A binder for this site on the YraN family protein from Adlercreutzia has to cover greasy side chains that lie among acidic ones. Burying hydrocarbon is generally favourable, but a carboxylate stripped of water needs new hydrogen-bond partners. The binder that must meet both demands is a nanobody of 114 residues. All structures and binding effects described here come from computation, and none has been measured.

The target sequence is: MDKFTSRAFEASEMFLIRRGYEIIERTWKANDGEGPVGIIAKEDNAIVFVTVKSRKAKDKGFPESTATREELEAFAIDWLSSNETECVDCPVRFDVIALILVSPDRAMIRHHINAISAGCDIDSEEE

The starting nanobody is: QVQLVETGGGLVQPGGSLRLSCTASGFTSDDDFMTWYRQAPGKQRELVAVIGGSGGVTNYTDSVRGRFTISRDNTKNMVYLQMNSLKPEDTAVYYCNVYGTGSWGQGTQVTVSS

Here is the predicted structure of the unmutated complex.
């Protein structure tokens, strides 16, 4: 994993901590940034599965997550089944943090709370 | 204020089958995970099965894997548990739950006579 990618995850962790989240797991370190979820955090009593996407060139806009709903659900169900002592029957949320890495020390950050990738979910919208 | 009503329990001989149903009301999100738990007399409530909001992702406790199947119909706000090859140790009150809400119904009794 390159230096910019690891900095994107680290910046995302700091962003969440500053907003009062507790970091439960830095899954990006265990899977070398390869999984659909990079960070597992807690906000109040909710378990938040965070997908992190980064891009180096800001003139292309913010990156979009490509993770499907099924990939995120599979990750979360597997994690919750293995980690029941961390939180029993806690609400679950899927967030996306999108970053534009402007320089080694600067990133533009957007946090999409309770988001699922629209480009990967072509089933029907549930209303 | 999720309300849950479990049905379909009963008395069955070992090796038999039952299909449990759960109706959820007050439930506002099809993205929520749905679960079945069970509690035998004198034991703690244990997770049996979980299903994701899309219905394509499931997991099971090891003792029922391959015998039980969880499914859902979001158009009817229904969750099902198909229980095959039932054993006396499956005897319990079965509860459905919207994961993360802490809300429980009265459950439905399943008794497998030995």
């Amino acid at each position: 994993m390159d230096k910019f990618t690891s900095r994107a995850f680290e910046a995302s962790e700091m962003f969440l901590i500053r907003r009062g989240y507790e970091i439960i797991e830095r899954t990006w370190k265990a899977n070398d940034g390869e999984g659909p979820v990079g960070i597992i955090a807690k906000e109040d009593n909710a378990i938040v599965f965070v997908t992190v996407k980064s891009r180096k060139a800001k003139d292309k806009g913010f990156p979009e997550s490509t993770a499907t709903r099924e990939e995120l659900e599979a990750f979360a169900i597997d994690w919750l089944s293995s980690n029941e002592t961390e939180c029993v029957d806690c609400p679950v949320r899927f967030d996306v943090i999108a970053l534009i890495l402007v320089s080694p020390d600067r990133a533009m950050i957007r946090h999409h709370i309770n988001a699922i990738s629209a480009g990967c979910d072509i089933d029907s919208e549930e209303e | 204020q999720v309300q849950l009503v479990e049905t379909g329990g009963g008395l069955v001989q070992p090796g038999g089958s039952l299909r449990l149903s759960c109706t959820a009301s007050g439930f506002t999100s099809d993205d929520d995970f749905m679960t079945w738990y069970r509690q035998a007399p004198g034991k703690q409530r244990e997770l049996v099965a979980v299903i994701g909001g899309s219905g394509g992702v499931t997991n099971y406790t090891d003792s029922v894997r391959g015998r039980f199947t969880i499914s859902r119909d979001n158009t009817k706000n229904m969750v099902y548990l198909q229980m095959n090859s039932l054993k006396p140790e499956d005897t319990a009150v079965y509860y459905c739950n919207v994961y993360g809400t802490g809300s429980w119904g009265q459950g439905t009794q399943v008794t497998v006579s030995s």

Residues are numbered sequentially along each chain, not by an antibody convention. On the target, a helical stretch presents Arg69, Glu70, Glu73, Ala74, Ala76, Ile77, Asp78, Leu80 and Ser81. A loop carries Glu84, Val88 and Asp89, and a strand supplies Val92 and Phe94.

In the starting model, the binder's Phe33, in CDR1, lies between the target's helix and strand. CDR2 follows the helix, with Val50 and Val57 against target Ile77, Gly53 and Ser54 hydrogen-bonded to Glu73, and Asn59 bonded to Ser81. From CDR3, Tyr99 and the backbones of Gly100 and Gly102 engage target Asp89. Each round alters the template, meaning the best design so far, and is judged against it.

Round 1 makes the changes G52E and N59H, both in CDR2, and the predicted verdict is far worse. In the template, Gly52 only grazes the target's Glu73 and Ile77, while Asn59 rests on Ile77 and bonds to Ser81. The variant cannot be placed reliably on the target, so its contacts are unknown. Glutamate may bring unwelcome negative charge toward Glu73, and histidine may not reproduce the amide's hydrogen bond, but the two effects cannot be separated.

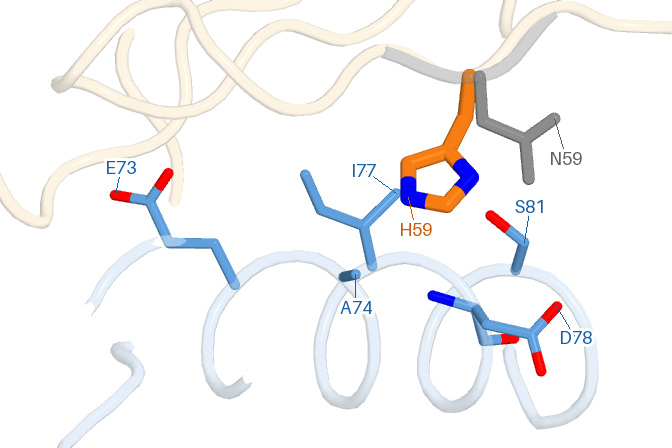
N59H, laid onto the earlier design's pose near target Ile77, Asp78 and Ser81, with the old side chain gray, the new one orange and target residues blue. Dashes in these pictures mark polar contacts in a single prediction; the text follows the consensus of the predictions, so the two can differ.

Round 2 pairs D31Q with N59I, and predicted affinity falls sharply. The binder's Asp31, in CDR1, sits at the fringe of the interface near target Arg69 and Glu73. Glutamine removes a charge that could attract the arginine, and isoleucine at 59 has no polar group to offer Ser81. Either loss could matter, and the model yields no dependable complex that would tell them apart.

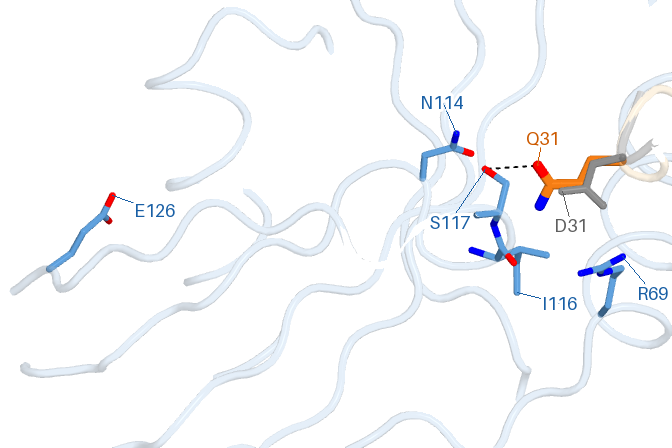
D31Q, with target Arg69, Asn114, Ile116, Ser117 and Glu126.

Round 3 combines G52I and T101Y, and the variant is expected to bind much less strongly than the template. Both original residues make only glancing contact, Gly52 with the target's helix and Thr101, in CDR3, with its Asp89. Larger side chains could in principle add buried surface, yet no convincing binding arrangement emerges. A lightly engaged position is not necessarily free to grow, perhaps because it helps shape its loop.

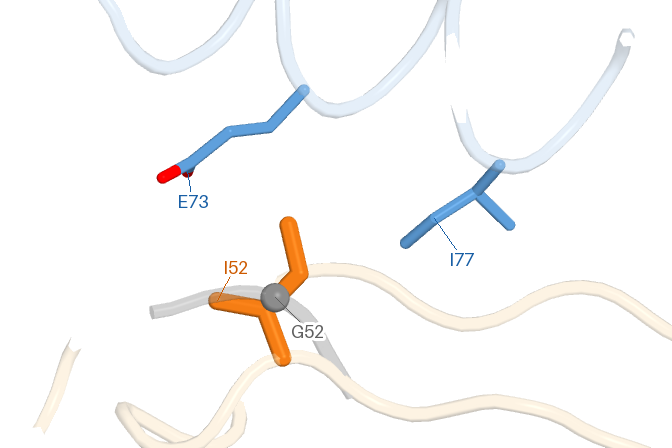
G52I beside target Glu73 and Ile77.

In round 4, G100A and T101I give a variant predicted to associate far less readily. The binder's Gly100 bonds to target Asp89 through its backbone, and Thr101 lies next to it. Alanine keeps the backbone atoms but restricts the angles they can adopt, while isoleucine replaces a small polar side chain with a larger greasy one. Distortion of CDR3 is a reasonable inference, although the variant's position is too uncertain to confirm it.

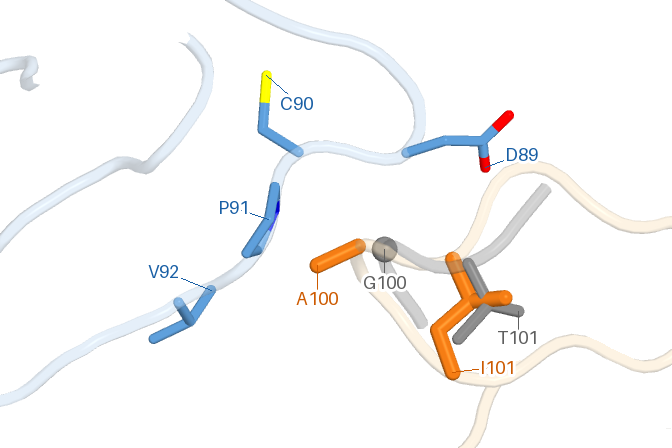
G100A and T101I, with target Asp89, Cys90, Pro91 and Val92.

Round 5 tests F33L alone, and this binder underperforms the template in predicted binding. The ring of Phe33 contacts the target's Glu73, Ala76, Ile77 and Leu80 on the helix, and Val92 and Phe94 on the strand. Leucine is also hydrophobic, but it is smaller and lacks a flat face, and the model no longer settles on a clear complex. This patch seems to call for the size and shape of the ring as well as its greasiness.

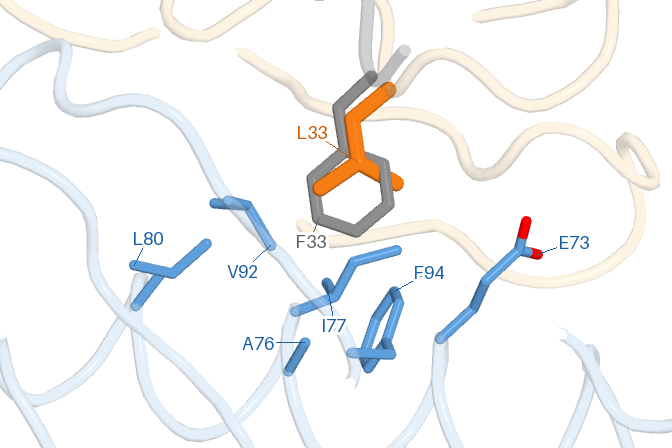
F33L among target Glu73, Ala76, Ile77, Leu80, Val92 and Phe94.

Round 6 swaps in F33P and Y99T, which is expected to leave a far weaker binder. Besides the ring at 33, this removes the tyrosine that lies against target Leu80, Asp89 and Val92 and bonds to the backbone of Asp89. Both replacements are much shorter, and no trustworthy placement is found. Lost hydrophobic coverage is a likely cause, but the pair does not reveal what each position costs.

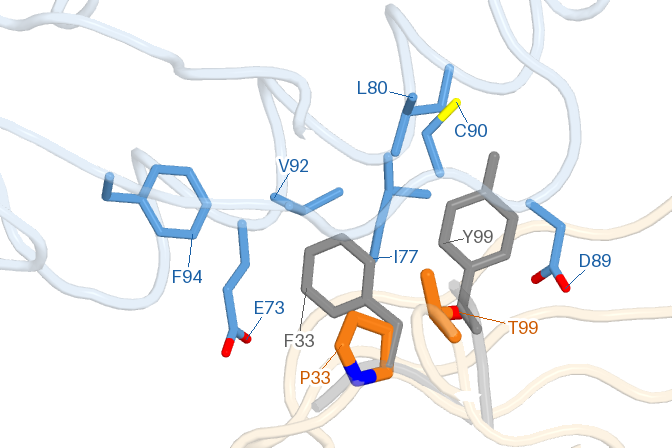
F33P and Y99T, laid onto the earlier design's pose near target Ile77, Leu80, Asp89, Val92 and Phe94.

For round 7, with G52H and S54Q, the prediction is far worse. Histidine puts a ring where the binder's Gly52 just brushes the helix, and glutamine replaces the short hydroxyl side chain that bonds to target Glu73. Glutamine can donate a hydrogen bond too, but at a longer reach. The enlarged CDR2 may fit the helix poorly, though there is no reliable structure to inspect. The starting design is still the template.

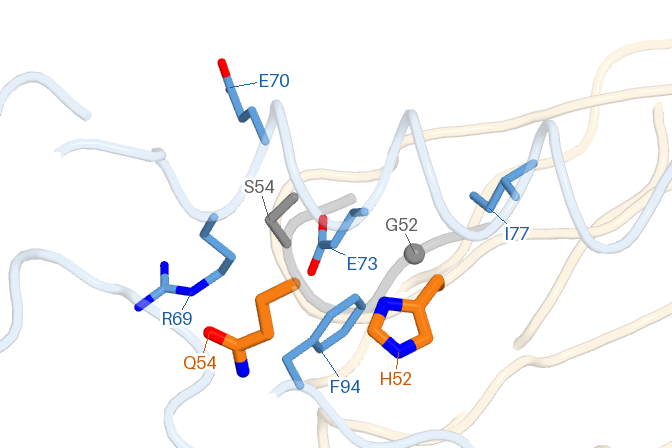
G52H and S54Q, with target Arg69, Glu70, Glu73 and Ile77.

Round 8 introduces Y99L, and predicted affinity improves. Leucine stays against target Asp89 but gives up the tyrosine's hydrogen bond and its contacts with Leu80 and Val92. Meanwhile the binder's framework residue Tyr37 comes to rest on target Val88 and bonds to its backbone. The smaller side chain may let the target's loop settle closer to the framework, so that a local loss is repaid elsewhere. Y99L is carried into the template.

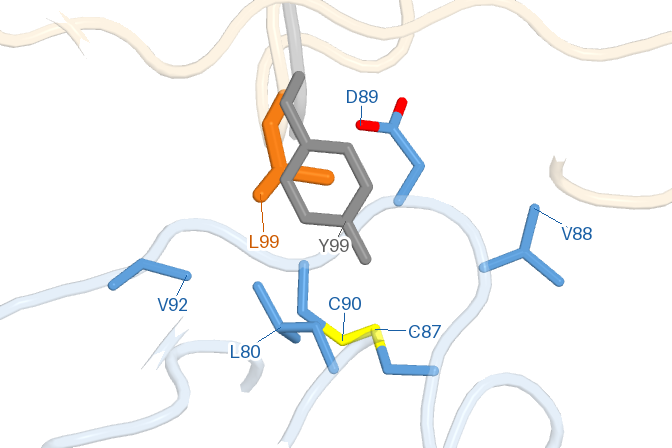
Y99L, with target Leu80, Val88, Asp89 and Val92.

Round 9 brings T58S and G100N, a variant that appears in the calculations to bind much less strongly. Thr58, in CDR2, only skims target Ile77, whereas Gly100 makes a backbone bond to Asp89. The variant has no well-defined place on the target. As in round 4, a side chain at 100 accompanies a large loss, which suggests that the loop needs glycine's compactness or flexibility, although neither round changes that position alone.

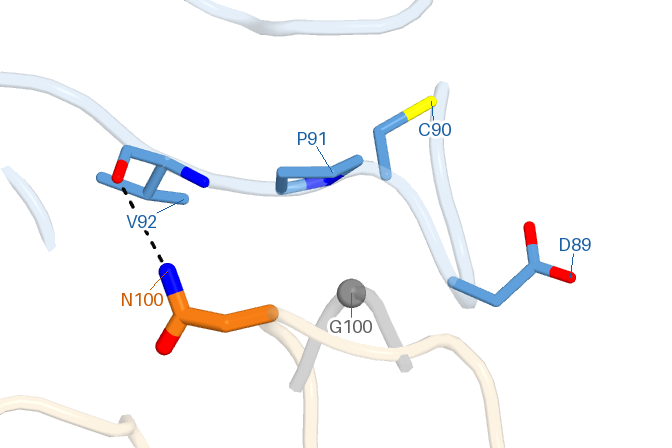
G100N near target Asp89, Cys90, Pro91 and Val92.

Round 10 applies F33P by itself, and the variant is predicted to associate far less readily than the template. Phe33 here covers the target's Glu73, Ala76, Ile77, Leu80 and Phe94. Proline cannot reach across that surface and also constrains the backbone, and no credible complex results. This change is therefore enough for a large loss without help from position 99.

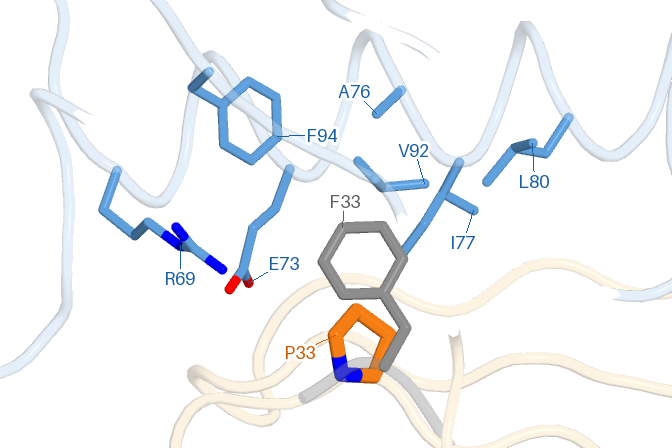
F33P, laid onto the earlier design's pose near target Glu73, Ala76, Ile77, Leu80 and Phe94.

The binder of round 11, carrying G53S and S54D, outperforms the template in predicted binding. Ser53 keeps the backbone hydrogen bond to target Glu73 and adds one from its hydroxyl. Asp54 gives up the old serine's bond and puts a negative charge near that same glutamate. The binder's Asp31 also loses contacts with target Arg69, Ser117 and Ala118. The new hydroxyl bond may help, but the contacts do not fully explain the gain, and neither change can claim it alone. Both enter the template.

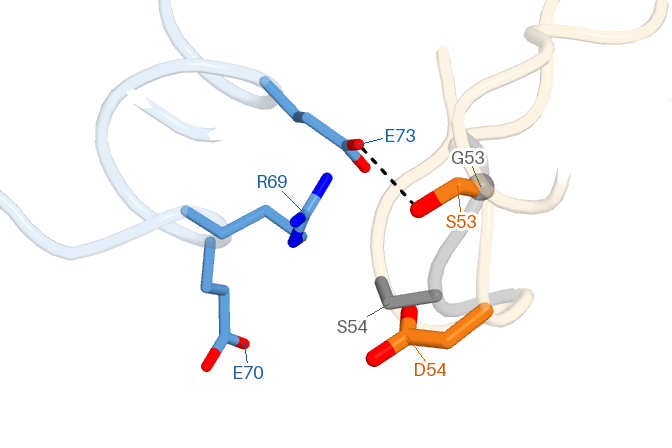
G53S and S54D, with target Arg69, Glu70 and Glu73.

Round 12 swaps in T58S and T101S, which is expected to make a stronger binder. Each change removes a methyl group and keeps a hydroxyl. The local contacts stay the same: residue 58 still skims target Ile77, and residue 101 keeps the backbone bond to Asp89 that it has in this template. Elsewhere, the binder's Asn59 regains a bond to Ser81 and Asn97 forms one to Asp89, while Leu47 loses a backbone bond to Glu84. The trimmed loops may seat more comfortably, and both changes are kept. The tolerance of T58S here points further toward G100N as the trouble in round 9.

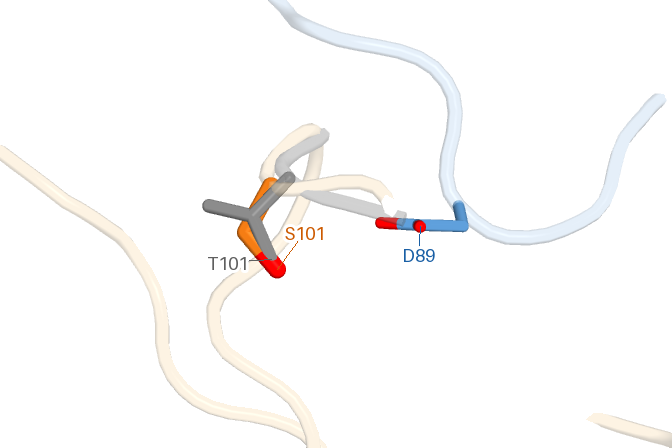
T101S beside target Asp89.

Round 13 tries S53K and N59T, and the computed result is far worse. Lys53 keeps the backbone bond to target Glu73 but loses the side-chain bond, and it lies against Arg69, another positive charge. Thr59 still touches Ile77 but lacks the asparagine's bonds to Asp78 and Ser81. The binder's Phe33 also loses Ala76 and Leu80, and new contacts from Leu47 and Val57 apparently do not compensate. Even on a mostly acidic surface, an added lysine can meet the wrong neighbour.

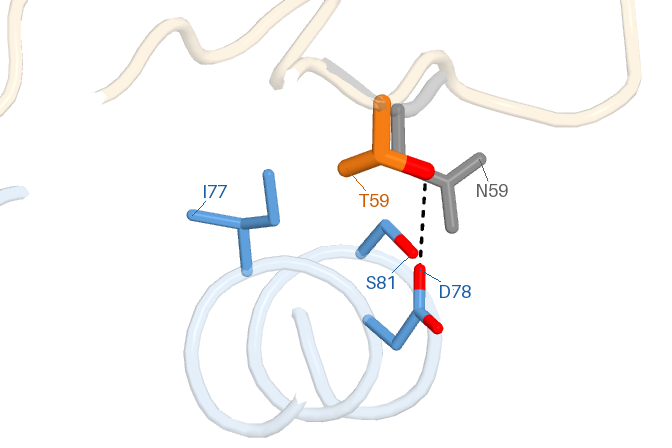
N59T, with target Ile77, Asp78 and Ser81.

Round 14 makes L99I and S103R in CDR3, and predicted affinity worsens. Leu99 in the template sits against target Asp89 and Val92, whereas isoleucine, branched nearer the backbone, only grazes them. Arg103 remains as peripheral to Asp89 as the serine was and forms no salt bridge. The binder's Phe33 loses Val92, although Leu47 gains contacts with Ser81 and Glu84. Looser packing near the target's strand is a plausible cause, but the arginine may share responsibility.

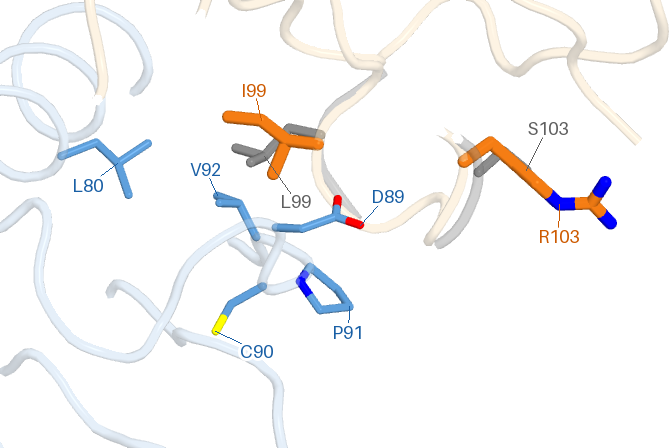
L99I and S103R, with target Leu80, Asp89, Cys90 and Val92.

With G52I and S53G in round 15, the variant is modelled as binding less strongly than the template. Ile52 does lie against target Glu73, so a side chain can be accommodated here, at least beside a glycine. Gly53, however, keeps neither of the serine's bonds to Glu73. The binder's Asn59 loses its bond to Ser81, and Asp31 replaces Asp54 as the like charge near Glu73. New framework contacts with Leu80 and Ser81 seem a poor exchange for the lost hydrogen bonds.

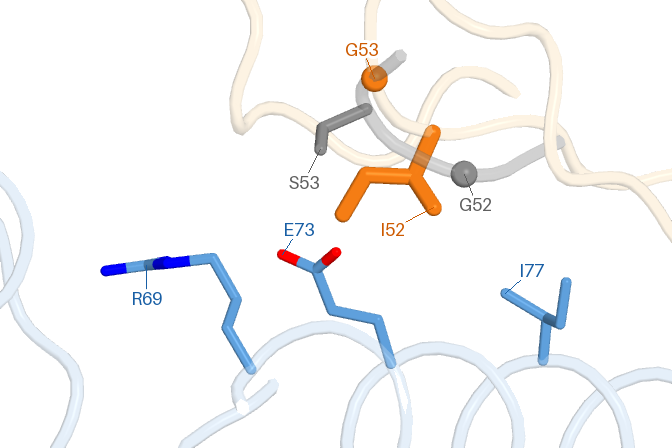
G52I and S53G, with target Arg69, Glu73 and Ile77.

The best design overall is the template from round 12, carrying G53S, S54D, T58S, Y99L and T101S. It is predicted to bind far better than the starting nanobody, with moderate confidence in the modelled interface.

Its sequence is: QVQLVETGGGLVQPGGSLRLSCTASGFTSDDDFMTWYRQAPGKQRELVAVIGSDGGVSNYTDSVRGRFTISRDNTKNMVYLQMNSLKPEDTAVYYCNVLGSGSWGQGTQVTVSS

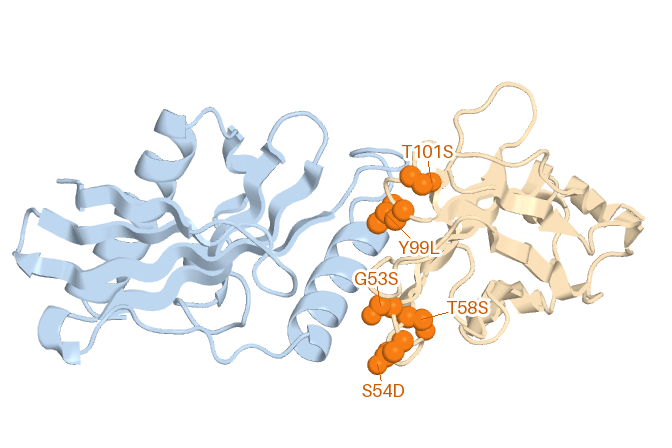
The whole final complex, with the target pale blue, the binder pale orange and the side chains that differ from the start shown as orange spheres.

For this target, the predictions favour an aromatic ring at binder position 33, spanning the hydrophobic patch from Ile77 and Leu80 to Val92 and Phe94, with Val50 and Val57 alongside on Ile77. They favour leucine over tyrosine at 99, with framework Tyr37 and Trp104 against target Val88. The surrounding polar groups are best met by compact hydrogen-bond partners: Ser53 for target Glu73, Asn59 for Asp78 and Ser81, and Asn97 with the backbone of Gly100, Ser101 and Gly102 for Asp89. Binder Asp31 adds a salt bridge to target Arg69.

The clearest thing to avoid is replacing Phe33 with a smaller, non-aromatic residue. Paired changes also argue, less directly, against replacing Gly52, Asn59 or Gly100, adding bulk at 101, putting a β-branched residue at 99, or placing a positive charge at 53 beside the target's Arg69.